Interface mutations in a minibinder designed against a Gas1 homolog

The target was the growth arrest-specific protein 1 (Gas1) homolog of Caenorhabditis elegans. Its site was a largely helical surface on which hydrophobic patches lay among polar and charged side chains.

Target sequence: QEASEACTKALTDCENDLECQNRLAPLMAACSTNTCQPQCRSAVLNVYQNKLGRILLRSDATCIPGRDELRTCNFLPAESTVHCSLGKLACEGDLQCNSKFGVFMSECEADAARGACTDKCKTLLNQTIETSVGSVFSNCTCTARDDQLCTNLKDNLLGVCLKNTPGVTLSPSDNSITDAPGGNDLAD

Starting binder, 88 residues: SSPDEQGFIQALYQLFIEFFEALRASGNLSPESQALKEKAQRLKREGKGRREFIEFLREFFRVFDFDDREGLEFLLILTPQEIQDKLN

Backbone model:
Amino acid sequence: QEASEACTKALTDCENDLECQNRLAPLMAACSTNTCQPQCRSAVLNVYQNKLGRILLRSDATCIPGRDELRTCNFLPAESTVHCSLGKLACEGDLQCNSKFGVFMSECEADAARGACTDKCKTLLNQTIETSVGSVFSNCTCTARDDQLCTNLKDNLLGVCLKNTPGVTLSPSDNSITDAPGGNDLAD
Amino acid sequence: SSPDEQGFIQALYQLFIEFFEALRASGNLSPESQALKEKAQRLKREGKGRREFIEFLREFFRVFDFDDREGLEFLLILTPQEIQDKLN
Repeated sequence: QEASEACTKALTDCENDLECQNRLAPLMAACSTNTCQPQCRSAVLNVYQNKLGRILLRSDATCIPGRDELRTCNFLPAESTVHCSLGKLACEGDLQCNSKFGVFMSECEADAARGACTDKCKTLLNQTIETSVGSVFSNCTCTARDDQLCTNLKDNLLGVCLKNTPGVTLSPSDNSITDAPGGNDLAD
Repeated sequence: SSPDEQGFIQALYQLFIEFFEALRASGNLSPESQALKEKAQRLKREGKGRREFIEFLREFFRVFDFDDREGLEFLLILTPQEIQDKLN
């Protein structure tokens, strides 16, 4: 597998900086077991504190010997998915995201609880998703089914408005069963 | 805030405290970061909820010079998916 030019340049820049190199070296040892140990997570977070380290980790990590473990363990920022409750907290802490999400919640939460999402509400959610932080709402996840805080947000709020997104994708995993009445009861 | 959200916030405080302990152990804990660690410990001990956690998070991003996107990425890496289901 060939490393990207962006990763190779970022790695060289990190290795030429004493602070970045000192943070990076422990990562190679900690992330070599393919077992997603807490020591590997801590090493990634340590590298992420350095600006050159952040550039390296955001570059896809194809040039880092431990990349397979980082990718598998969801420790890479570009490939990580967010827990929906965590994404909501981050959004509420961001001025742009919170403003858009607040309007969406105010207008749409009651309808979504009943399984309904108007075109206005789809637009309001899309406006939230278009913010930098709010983009996490387009594909956030929940770890366990009995996590009601997360699954209510993901399935009973966000999912209600996202399941009719225009496009040609088939999405059987979220139970978006075709329930079009009338002339489309067999298909769209 | 629901009891589930309070438990989630408590777990997040604990994750930050552990991160700061790792920084201290590696000799990388600045005076500003030490103050943040002490604040996280206090907020956790006092059972502070979502509003106070969000304010702590913004201060953390400022001290570590994260823009909002970098701060979100740090938070995503900090928080393992399974932690949301565990009580401390």

All structures were modelled, and each effect on binding was predicted from them rather than measured. Helix 4 of the starting binder ran from target Leu45 and Tyr48 across to target Leu86 and Val133, while helices 1, 3 and 5 made further contacts. Each step introduced mutations into the best design so far, called the template, and was compared with it.

Step 1. E73I/F74V/D85Y gave a much poorer predicted binder and was discarded. In binder helix 4, Glu73 had formed a salt bridge with target Arg58 and a hydrogen bond with target Tyr48, neither of which isoleucine could make. Binder Phe74 had rested against target Leu45 and Tyr48, whereas the smaller valine only grazed Leu45. Tyr85, in binder helix 5, removed a negative charge near target Asp147 but made little contact. The helix 4 losses were the likeliest cause, although the mutations were not separated.

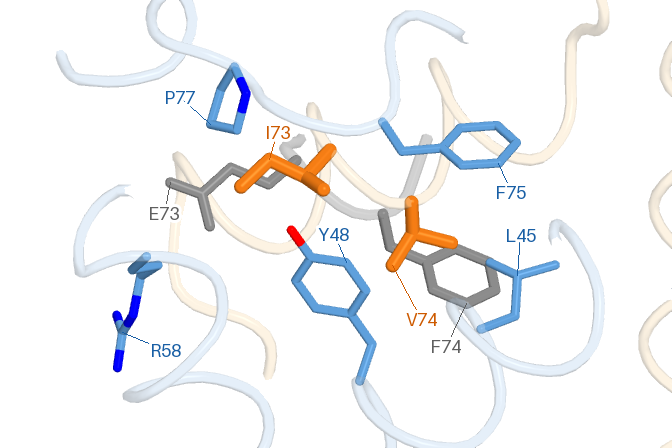
E73I and F74V near target Leu45, Tyr48, Arg58 and Pro77, with old side chains in gray, new ones in orange and target residues in blue. These views use one predicted model apiece and draw its polar contacts as dashes; only those that persist from model to model count as bonds in the text.

Step 2. The F8Q/L75Y/I77L variant was a poorer predicted binder, and the template stood. Phe8, in binder helix 1, had covered target Leu86 and Leu89, and the polar glutamine gave up that contact. In helix 4, Leu77 kept target Leu45 but lacked the backbone hydrogen bond to target Arg41, while Tyr75 reached target Ala90 as well as Leu86. The whole binder also shifted, so no single mutation could be blamed.

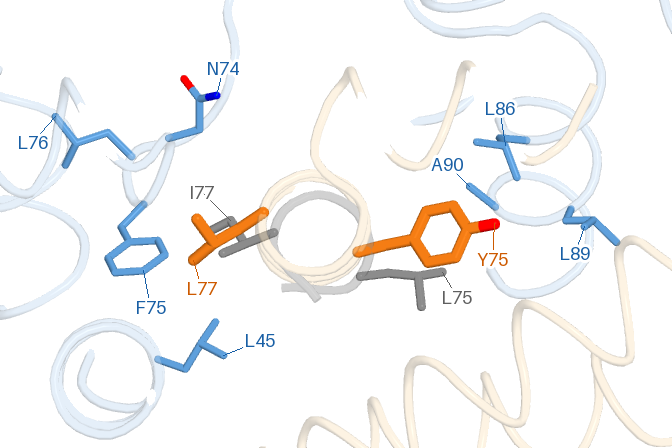
I77L and L75Y with target Leu45, Phe75, Leu76, Leu86 and Ala90.

Step 3. D68A produced a better predicted binder, which became the template. Asp68, in binder helix 4, had made only marginal contact with target Asp94 and Val133, whereas alanine settled against both. A small, neutral side chain probably suited this spot better than a carboxylate, which faced another acid and a hydrophobic group. Binder Phe53 and Ile54 also gained contact with target Leu89.

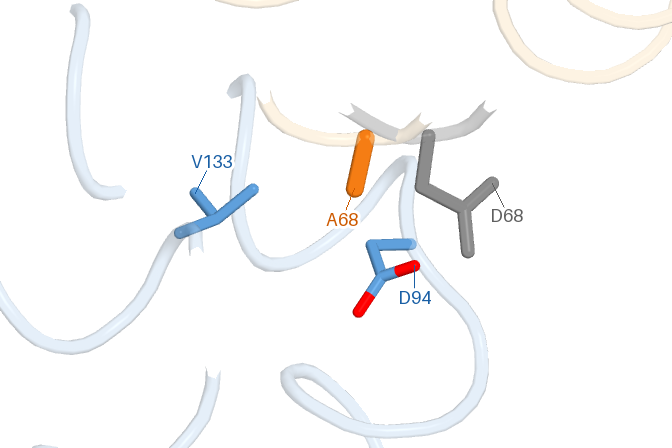
D68A beside target Asp94 and Val133.

Step 4. L23Y/N28R/F61H yielded a comparable predicted binder and was not retained. Tyr23, in binder helix 1, kept the contact with target Asn46, reached target Gln49 and hydrogen-bonded to target Arg23. However, binder loop residue 28 lost its hold on target Arg23 and Asn46, and residue 61 in helix 3 left target Gly93. The gains and losses may have cancelled.

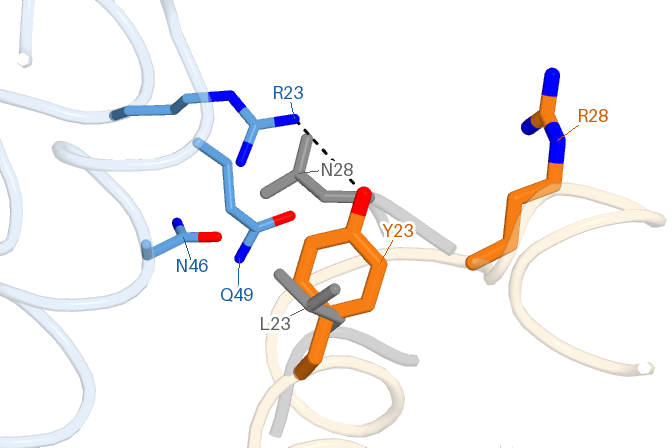
L23Y and N28R with target Arg23, Asn46 and Gln49.

Step 5. With F64Q, the design became a better predicted binder, and the mutation was carried forward. Phe64, at the end of binder helix 3, had simply leaned on target Gln49, whereas glutamine formed a hydrogen bond with it. Pairing one amide with another plausibly served this polar position better than covering it with an aromatic ring.

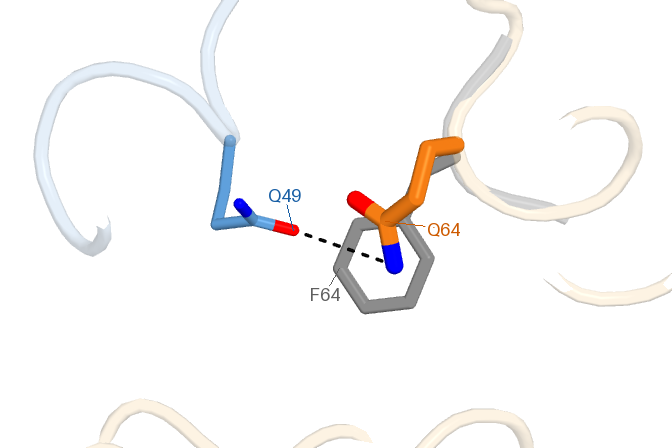
F64Q beside target Gln49.

Step 6. I54H/R69G/F74V made a much poorer predicted binder and was dropped. In binder helix 4, glycine removed the hydrogen bonds from Arg69 to target Ser135 and the Ser132 backbone, and may also have destabilized the helix. Binder Val74 still met target Tyr48 but not Leu45, and binder Ile77 lost its backbone bond to target Arg41. His54, in helix 3, stayed against target Glu92. F74V had also accompanied the large loss in step 1, which cast suspicion on it without isolating its effect.

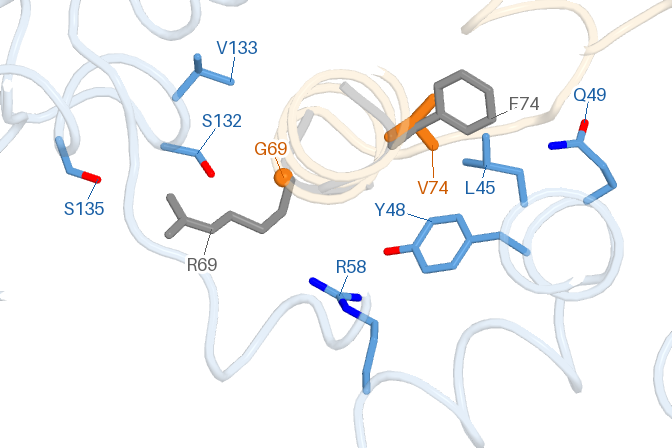
R69G and F74V with target Leu45, Tyr48, Ser132, Val133 and Ser135.

Step 7. The F19H variant was neither a better nor a poorer predicted binder, so the template was unchanged. Phe19, in binder helix 1, had contacted target Leu45 and Gln49, and histidine kept only Leu45. The position apparently tolerated a smaller, more polar ring.

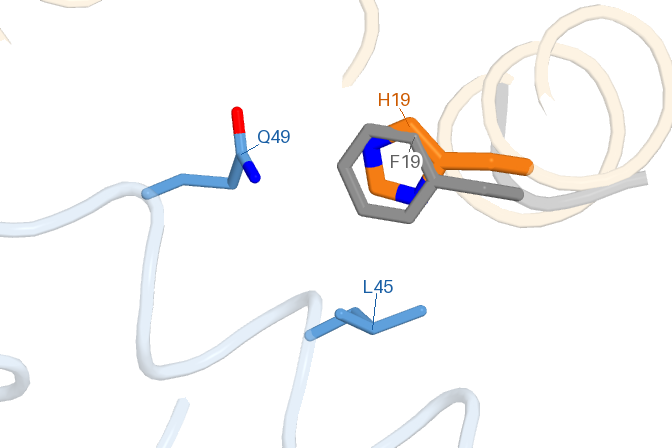
F19H with target Leu45 and Gln49.

Step 8. F19H/L76Q/Q84L gave a better predicted binder and became the template. Here binder His19 contacted both target Leu45 and Gln49 and hydrogen-bonded to the latter. Leu84, in binder helix 5, added target His83 to an existing contact with Leu86, while Gln76, in helix 4, loosened the contact with target Val82. Because F19H alone had been neutral, the gain seemed to require at least one of the other mutations, perhaps through the added hydrophobic surface of Leu84 or a better placement of His19.

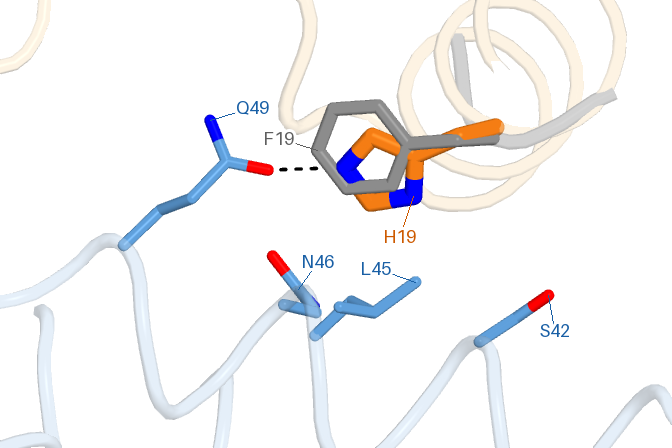
F19H with target Ser42, Leu45, Asn46 and Gln49.

Step 9. I54S left a similar predicted binder and was not kept. Ile54, in binder helix 3, had lain against target Leu89 and Glu92. Serine gave up the leucine but hydrogen-bonded to the glutamate, in what appeared to be an even exchange of hydrophobic for polar contact.

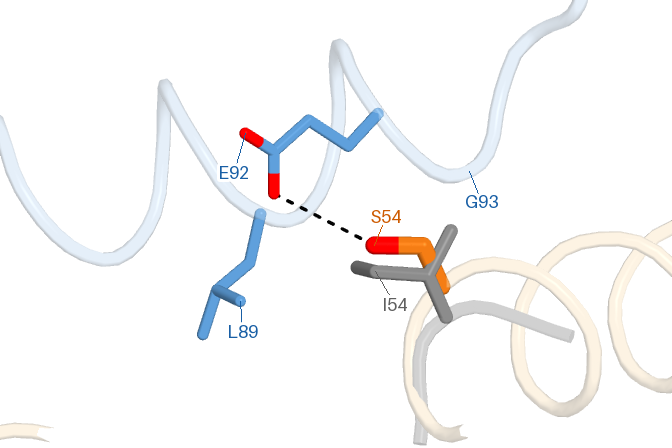
I54S near target Leu89, Glu92 and Gly93.

Step 10. N88H resulted in an essentially equivalent predicted binder, and the template was retained. At the binder's C terminus, histidine preserved the hydrogen bond that asparagine had made with target Asp147, but not the one to the backbone of target Leu149. That second bond was either of little weight or offset by contacts gained elsewhere.

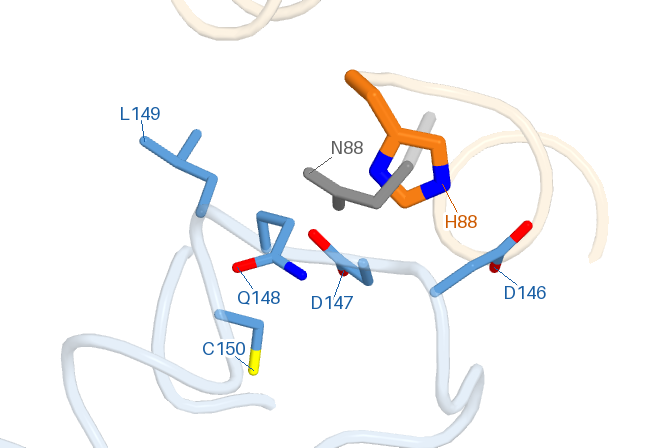
N88H with target Asp147, Gln148, Leu149 and Cys150.

Step 11. The S33L/Q64N/L87Y variant was a better predicted binder and replaced the template. Binder Asn64 kept the hydrogen bond to target Gln49, and both it and the neighbouring Asp65 gained backbone hydrogen bonds to target Arg54. Leu33 in helix 2 and Tyr87 in helix 5, at positions that had lacked stable contacts, only brushed target Gln49 and Leu149, respectively. The bonds to Arg54 offered the clearest explanation, but Q64N was not tested alone.

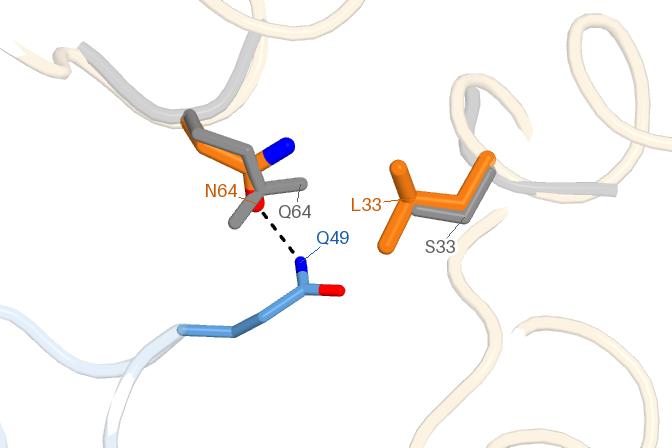
Q64N and S33L with target Gln49.

Step 12. F60Y gave a predicted binder on a par with the template and was set aside. In binder helix 3, tyrosine turned a simple contact with target Gln49 into a hydrogen bond. Binder His19 and Asn64 lost their own bonds to Gln49, and Asn64 also released target Arg54. The new hydroxyl thus seemed to displace existing partners of Gln49.

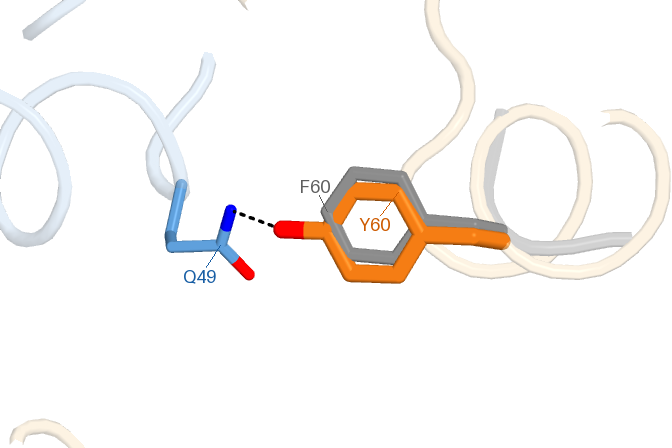
F60Y beside target Gln49.

Step 13. With D4K, the design remained a comparable predicted binder, and the mutation was not adopted. Asp4, in binder helix 1, had scarcely reached target Asp147 and Leu149, whereas lysine lay against Leu149. Reversing the charge near the target's aspartate brought no evident benefit, possibly because the position was peripheral.

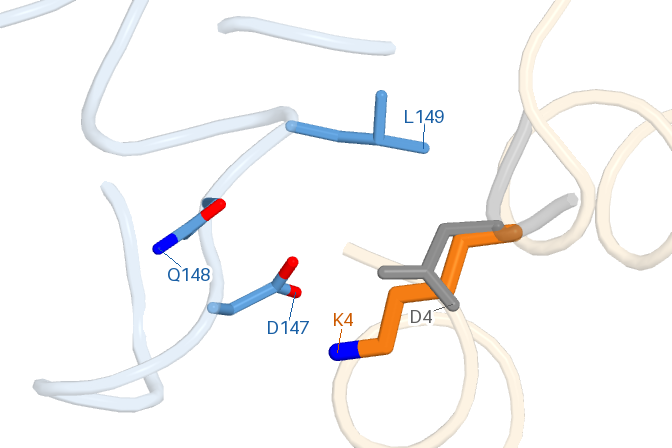
D4K near target Asp147, Gln148 and Leu149.

Step 14. S26A made neither a better nor a poorer predicted binder and was not carried forward. In binder helix 1, serine and alanine both only skimmed target Asn46. Elsewhere, binder Arg69 lost its hydrogen bonds to target Ser132 and Ser135 without apparent cost, suggesting that their loss alone did not explain step 6.

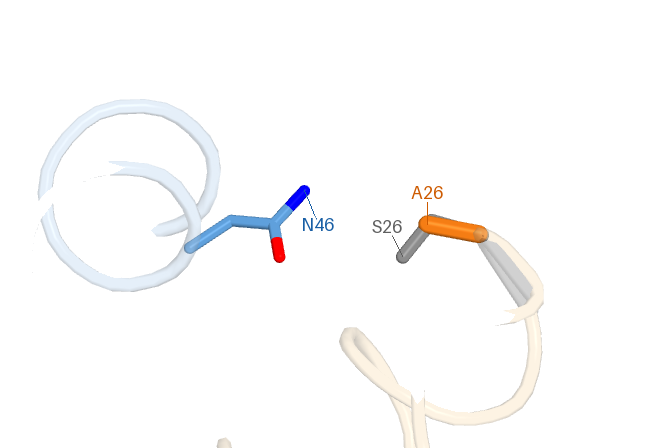
S26A beside target Asn46.

The best design overall was the template from step 11, which differed from the start by F19H/S33L/F64N/D68A/L76Q/Q84L/L87Y. It was a much better predicted binder than the starting design, and its interface was modelled with confidence.

Final binder: SSPDEQGFIQALYQLFIEHFEALRASGNLSPELQALKEKAQRLKREGKGRREFIEFLREFFRVNDFDAREGLEFLQILTPQEILDKYN

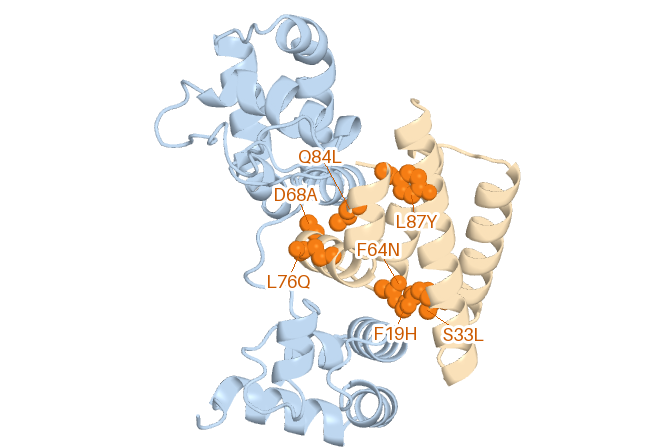
The final complex, with the target in pale blue, the binder in pale orange and the side chains that differ from the start as orange spheres.

Taken together, the predictions favored an interface centred on binder helix 4. Large hydrophobic side chains, Phe74 and Ile77, covered target Leu45 and Tyr48. Acidic Glu70 and Glu73 paired with target Arg58, and Glu70 also with target Arg54. Binder Phe8, Phe53 and Leu72 lined a second hydrophobic patch around target Leu86 and Leu89, which binder Leu84 extended to target His83. These assignments rested on modelled contacts and combined mutations.

Single mutations gave firmer support for a small, neutral residue at binder position 68, against target Asp94 and Val133, and an amide at binder position 64, bonded to target Gln49. Binder positions 4, 19, 26, 54, 60 and 88 tolerated the single replacements tried. The predictions disfavored an acid at position 68, phenylalanine at position 64, and combinations that shrank binder Phe74, removed the charge of Glu73 or replaced Phe8 and Ile77.